# Side-chain replacements in a minibinder against a DinB family protein

The target is a DinB family protein from Bacteroidota.

Target sequence: MDIKSATLGMLQQLKDLLLETAVSQYRLPLSALSDASIGQHYRHIIDFYLCVLGNGMVNEISYDNRKRDTDIELDPLYAADIIDRLSDTFNGTDVSRGVLVEQLLDKTSGGIPCRMSSSIGRELLYCYDHAVHHLAIIRIGCNIHFPELSLSDEIGVAPSTLRYRS

Starting binder sequence: QKKKKISFDEIDRIWEYARSVYEELEGEDGISPDEFEEEFEEELKDYFKDAGDPENFESFKVIFKAYVEVFKDEFNQ

Backbone model:
Amino acid sequence: MDIKSATLGMLQQLKDLLLETAVSQYRLPLSALSDASIGQHYRHIIDFYLCVLGNGMVNEISYDNRKRDTDIELDPLYAADIIDRLSDTFNGTDVSRGVLVEQLLDKTSGGIPCRMSSSIGRELLYCYDHAVHHLAIIRIGCNIHFPELSLSDEIGVAPSTLRYRS
Amino acid sequence: QKKKKISFDEIDRIWEYARSVYEELEGEDGISPDEFEEEFEEELKDYFKDAGDPENFESFKVIFKAYVEVFKDEFNQ
């Protein structure tokens, strides 16, 4: 699977899962997830994709400085609109384009910035792996708190491509 | 009345620890899913102990099980 297919497939999977949840389920803090909601995990996933795809031709990506758009975690229709906009932006994106990634190398706040060379495609692979593990958390939380939902057993399962590279 | 809430940044770091444990064990022939789970549990407990907040392992327990299930599926594929 190439990164273009992986990205489009993940964005579609995120949108399809939204269609299976009610707004009240989306917002509900789940004790099994340390009181996080499905919506909060969705915002976290989407915020990372927005760092890479969100505002045109960026030369530098910082996941530590991501905007935290709280409407994404409260409104699944708004979240779906953002996912559609990410898909539209991605269709025009050159995945081989080089970017700098800024990351703070410290456990404490205020850490030391480090800038590393990367590409859009490499960062989308990071976003993909990031989304996979949060979807696994969502799936288990839903199985505990909303057993009436018939979620696919393949939600949050790592693809063989990621296993090859680990 | 302390509320111990694991941040999403911490969840992401713990995922990276889980992947590192998996990759280390995968490089050794004959690893089992139970060996992965035991090693990851020990690493995670040490992580929270070193952070000065050993109680967070109990709060993270469901997420820990989710990570174990993802990597067990990879062993079975």

Every structure here, and the effect of every sequence change, is computed rather than measured.

## Step 1: E74Q

If E74Q is made in helix 3, predicted binding comes out level with the starting design, which remains the incumbent, the best design so far. The glutamate only grazes target A158 and R163, and the glutamine only grazes target R165. With so little contact, the negative charge seems dispensable.

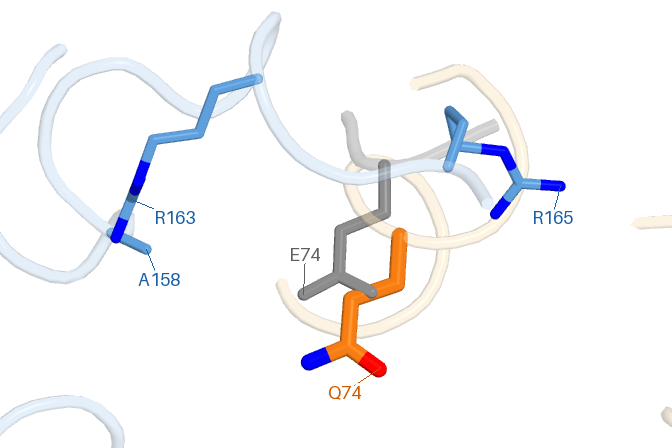
E74Q, with the old side chain in gray, the new one in orange, and target A158, R163 and R165 in blue. Throughout, dashed lines are the polar contacts of just the one model drawn; some don't hold up in repeat predictions, and the text doesn't count them.

## Step 2: D12I

For the D12I variant, predicted binding weakens sharply. From helix 1, the aspartate hydrogen-bonds to target H44, H130, H133 and H134. An isoleucine side chain can make none of these bonds, which probably explains why no reliable bound arrangement emerges. D12 stays.

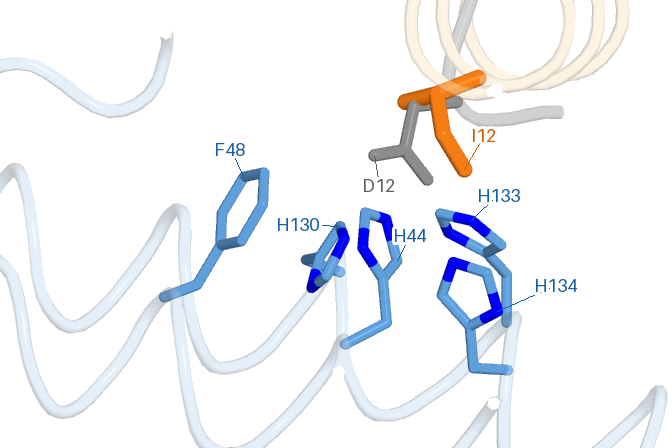
D12I laid onto the earlier design's pose, among target H44, F48, H130, H133 and H134.

## Step 3: D73A

D73A, placed in the incumbent, appears favorable to predicted binding and is carried forward. The helix 3 aspartate brushes target V157, while alanine makes no lasting contact, so the contacts do not explain the gain. Alanine favors helices more than aspartate does and may steady the binder itself.

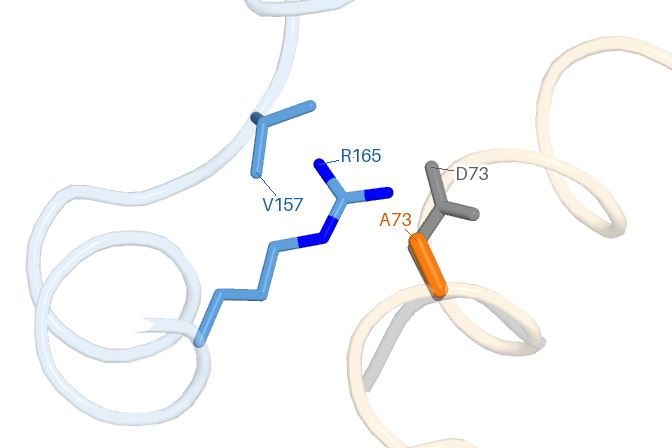
D73A, with target V157 and R165.

## Step 4: F8N

As long as F8N is included, the binder is expected to underperform the incumbent. The helix 1 phenylalanine rests against target A36, Q40, H41 and H44. Asparagine hydrogen-bonds to target H41 and the Q40 backbone, and touches H44 and H134. Polar groups must shed water to form such bonds, so these may not repay the loss of a broad ring.

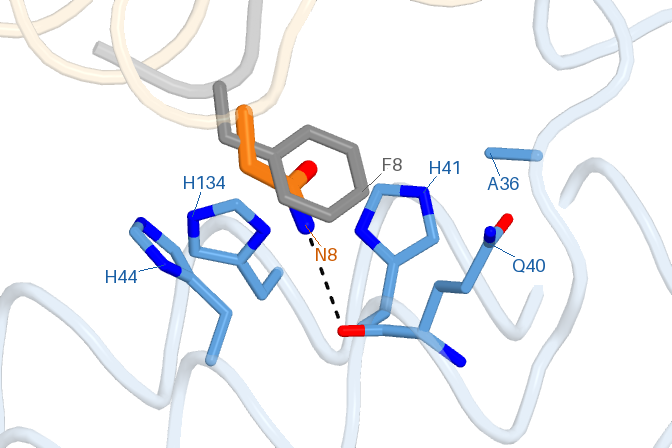
F8N, with target A36, Q40, H41, H44 and H134.

## Step 5: A66V

If A66V is tested, it is predicted to fall behind the incumbent. The helix 3 alanine nestles against target A136, I137 and I140, and valine keeps only the isoleucines. Binder Y67 also loses its packing against target H133, and binder F8 trades target A36 for H134, suggesting that the extra bulk shifts the fit.

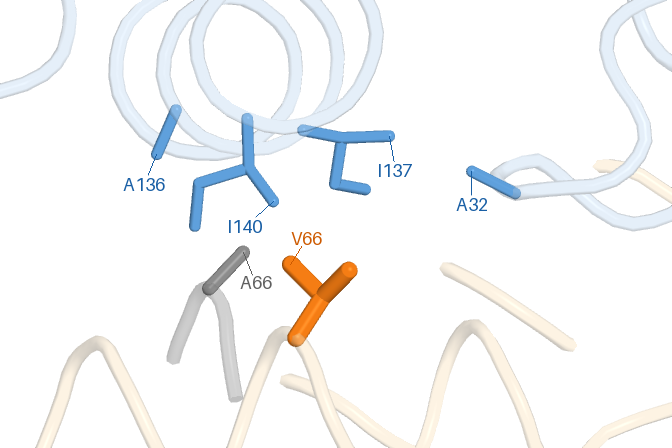
A66V, with target A32, A136, I137 and I140.

## Step 6: D9S

For the D9S variant, computed binding strength persists, and the incumbent stands. Serine gives up a salt bridge from helix 1 to target R66, while binder Y67 gains a hydrogen bond to target H133. Either the bridge is worth little or the new bond offsets its loss.

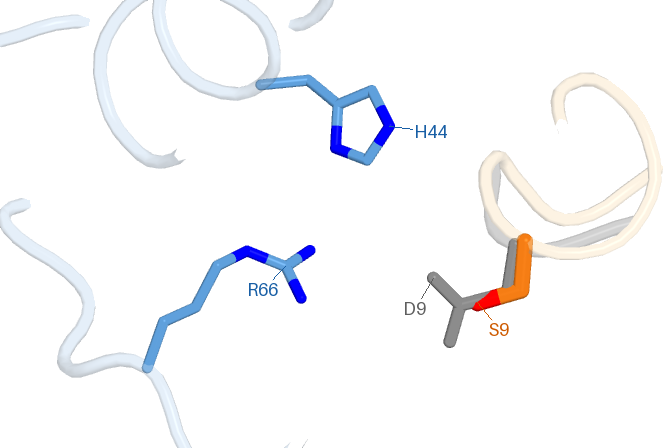
D9S, with target H44 and R66.

## Step 7: R19K

R19K seems inconsequential for predicted binding and is not adopted. Lysine preserves the salt bridge from helix 1 to target D129 and also lies against that residue. Either long, positively charged side chain apparently serves.

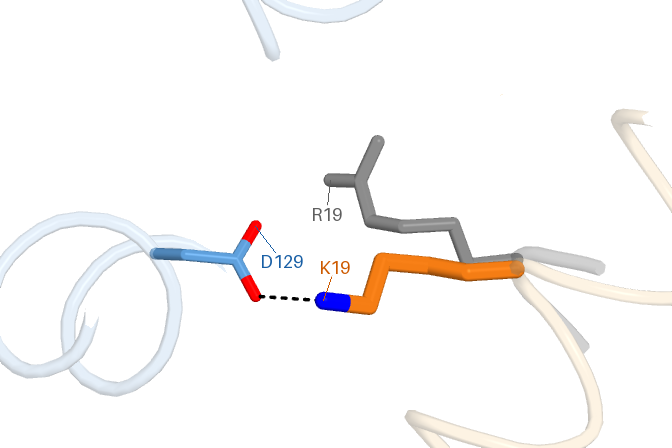
R19K, with target D129.

## Step 8: I11H

With I11H included, the binder is predicted to trail the incumbent. Both side chains, on helix 1, merely skim target H133, H134 and I137, and binder E16 even gains a hydrogen bond to target Y126. The contacts leave the loss unexplained, though a polar ring may disturb the binder's own packing.

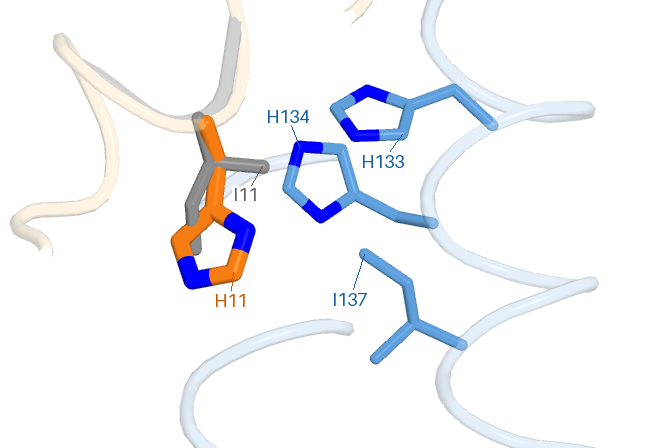
I11H, with target H133, H134 and I137.

## Step 9: R19W

If R19W is tested, it is expected to come out behind the incumbent. Tryptophan leans on target S160 and R163 in place of the salt bridge to D129, and binder A66 loses contact with target A136. Since lysine is tolerated here, the missing positive charge is a likely cause, perhaps along with the ring's bulk.

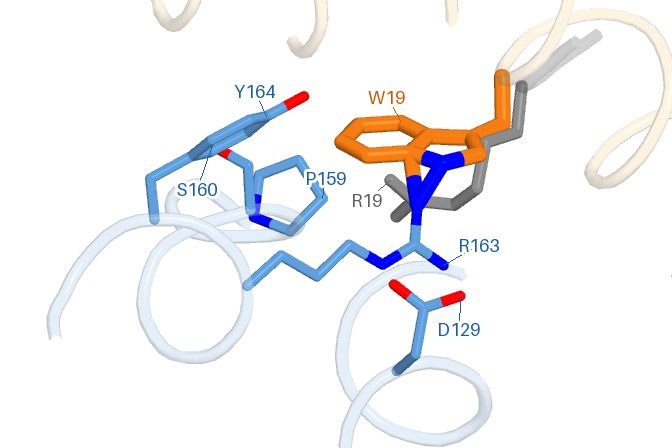
R19W, with target D129, P159, S160, R163 and Y164.

## Step 10: E16V

For the E16V variant, modelled binding holds steady, and the incumbent is unchanged. The helix 1 glutamate scarcely reaches target Y126, and valine finds no consistent partner, so there seems little at stake.

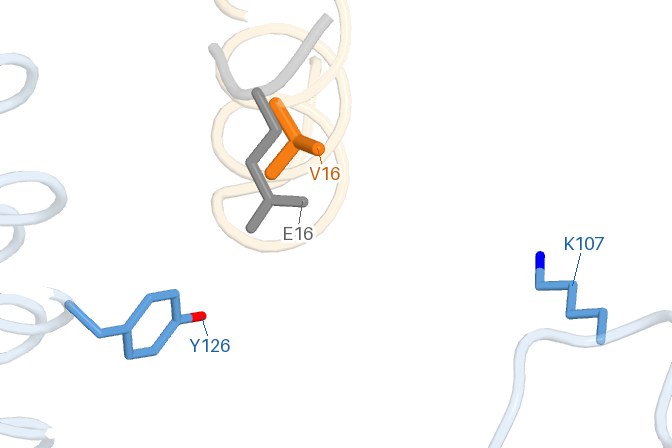
E16V, with target K107 and Y126.

## Step 11: W15R

Placed in the incumbent, W15R looks unfavorable to predicted binding. The helix 1 tryptophan hydrogen-bonds to target D129 and lies against both it and H133. Arginine forms a salt bridge with D129 and contacts target H130 and H133. Among other shifts, binder D12 loses its hydrogen bond to target H133, and binder A66 parts from target I140. The rigid ring may hold this patch in order better than a flexible charged chain can.

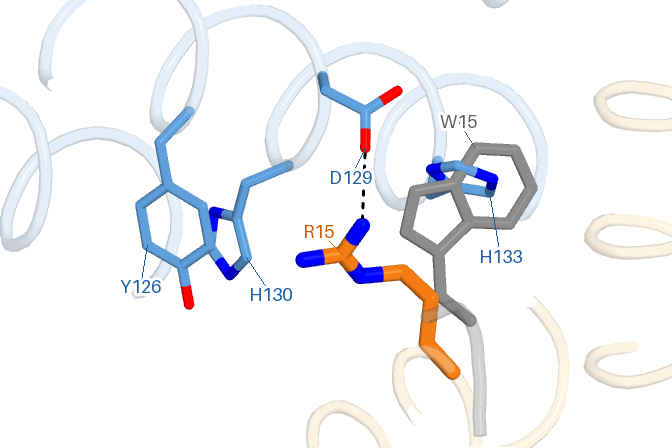
W15R, with target Y126, D129, H130 and H133.

## Step 12: D12G

As long as it carries D12G, the binder is predicted to fall far short of the incumbent, with no dependable placement on the target. Glycine has no side chain to bond with the target's histidines, and it can also loosen a helix. Because both tiny glycine and bulky isoleucine fare so poorly, the lost carboxylate is the simplest shared explanation.

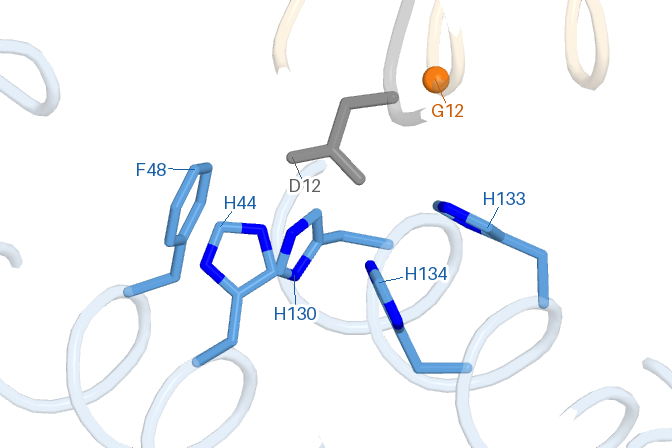
D12G laid onto the earlier design's pose, among target H44, F48, H130, H133 and H134.

## Step 13: A66I

If A66I is tested, its predicted binding comes out below the incumbent's. Like valine, isoleucine keeps target I137 and I140 but loses A136. Binder I6 and F8 pick up contacts, while binder W15, V62 and I63 lose packing against target D129, I140 and I137, respectively. Both replacements suggest a space too tight for a branched side chain.

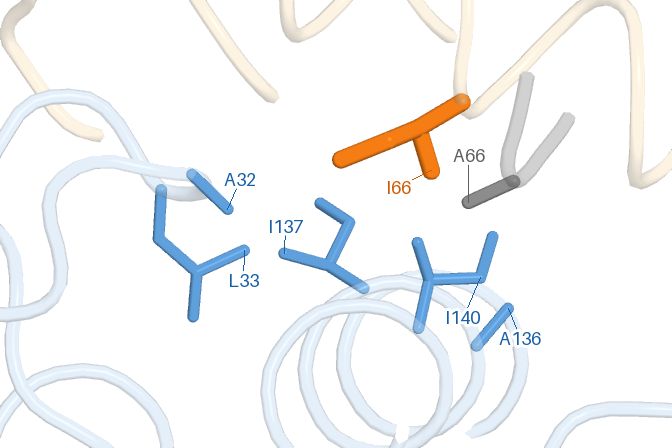
A66I, with target A32, L33, A136, I137 and I140.

## Step 14: S59T

For the S59T variant, predicted binding strength grows greatly, and this design, which retains D73A, becomes the incumbent. The helix 3 serine has only glancing contact with target S34. Threonine hydrogen-bonds to the backbone of target A32 and S34 and to the S34 side chain, and fits against L33 and S34. Binder V70 also meets target V132.

Threonine keeps serine's hydroxyl and adds a methyl group. That addition plausibly supplies packing while orienting the hydroxyl toward the target loop, where backbone groups are more available than in a helix.

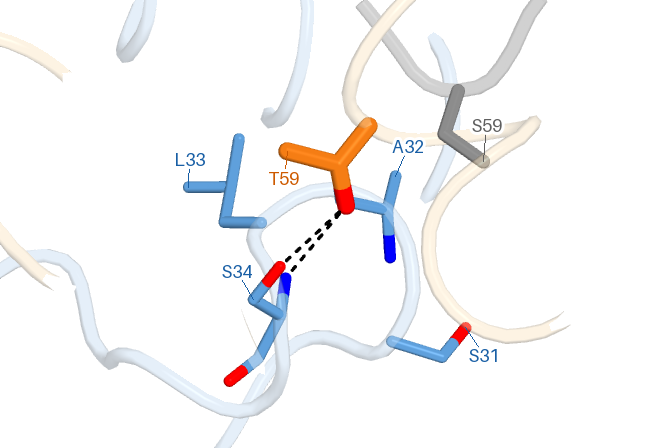
S59T, with the old binder laid onto the new pose beside target S31, A32, L33 and S34.

## Step 15: I63V

I63V appears strongly unfavorable to predicted binding in the new incumbent. Both side chains, on helix 3, touch target I137 only lightly, so the contacts do not account for so large a drop. The missing carbon may matter for support within the binder.

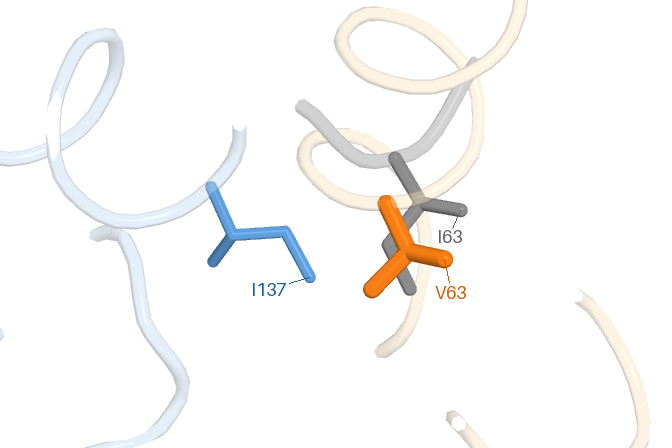
I63V, with target I137.

## Step 16: K65N

With K65N included, the binder is expected to underperform the incumbent by a wide margin. The helix 3 lysine lies against target I140, which asparagine hardly reaches, and binder V70 loses target V132. Lysine's long hydrocarbon stem probably provides nonpolar packing that a short amide cannot.

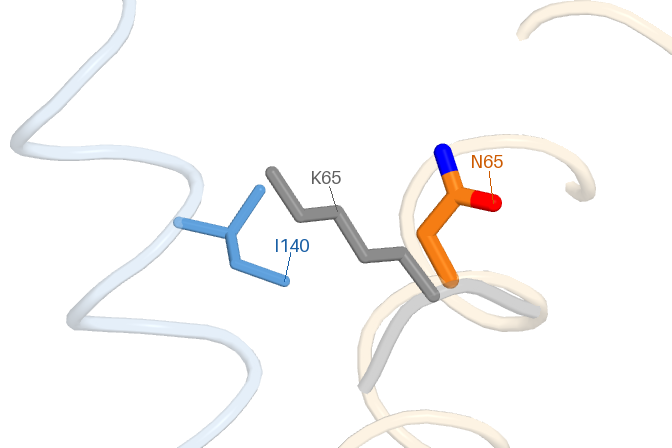
K65N, with target I140.

## Step 17: E58M

If E58M is tested, it is predicted to land far behind the incumbent. Either side chain contacts target A32 from helix 3, but helix 1 changes: binder W15 and R19 lose their interactions with target D129, while binder F8 gains target H134. The binder may sit differently, although the local contact does not show why.

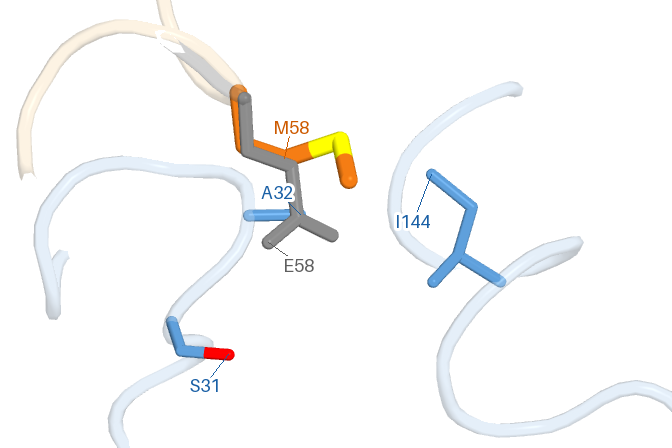
E58M, with target S31, A32 and I144.

## Step 18: F8Y

For the F8Y variant, computed binding strength shrinks greatly. Tyrosine keeps target Q40, H41 and H44 but exchanges A36 for H134, and binder V70 loses target V132. The added hydroxyl may crowd the site or be costly to bury. Together with F8N, this suggests a preference for a plain nonpolar ring.

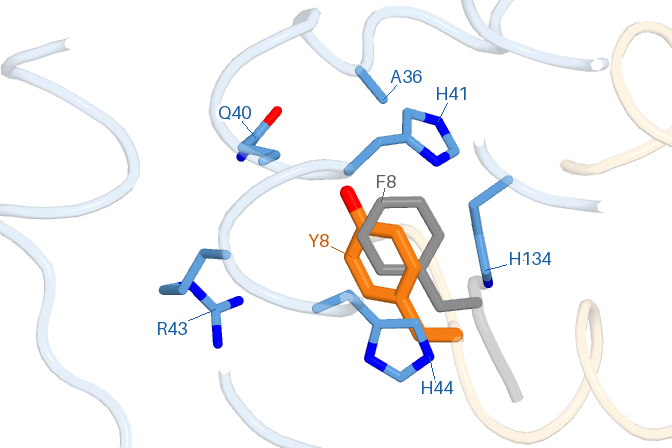
F8Y, with target A36, Q40, H41, R43, H44 and H134.

## The resulting design: S59T+D73A

The best design overall is S59T+D73A, which is predicted to bind far better than the starting design.

Final binder sequence: QKKKKISFDEIDRIWEYARSVYEELEGEDGISPDEFEEEFEEELKDYFKDAGDPENFETFKVIFKAYVEVFKAEFNQ

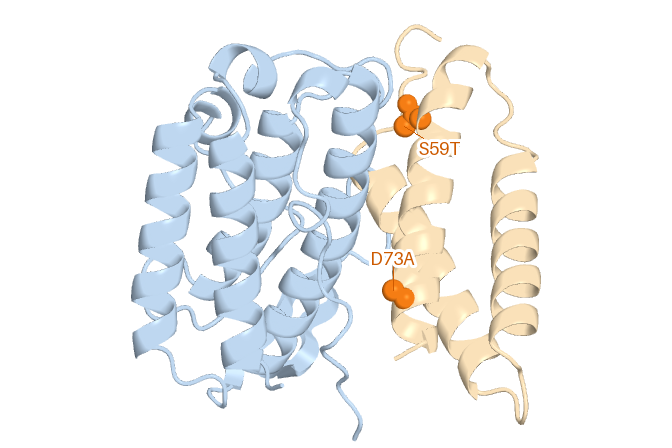
The whole final complex, with the target in pale blue, the binder in pale orange, and binder T59 and A73 as orange spheres.

## What this target wants from a binder

On binder helix 1, the predictions favor aspartate at position 12, facing target H44, H130, H133 and H134. Around it they favor phenylalanine at 8 against target A36, Q40, H41 and H44, tryptophan at 15 against target D129 and H133, and arginine or lysine at 19 to pair with D129.

On binder helix 3, they favor threonine at 59 for the target's A32 to S34 loop, a long lysine at 65 beside target I140, and a small alanine at 66 against target A136 and I137. Binder E58, I63 and A73 are also preferred, for less evident reasons. Binder Y67 contacts target H133 and I137, and binder K5 and E69 form salt bridges with target D35 and R139, respectively, but no step tests their worth.

The predictions argue against removing the carboxylate at binder position 12, replacing the rings at 8 and 15 with more polar groups, putting histidine at 11, tryptophan at 19 or methionine at 58, shortening 63 or 65, and enlarging 66. Positions 9, 16 and 74 each tolerate the one replacement tried, making them the likeliest places for variation.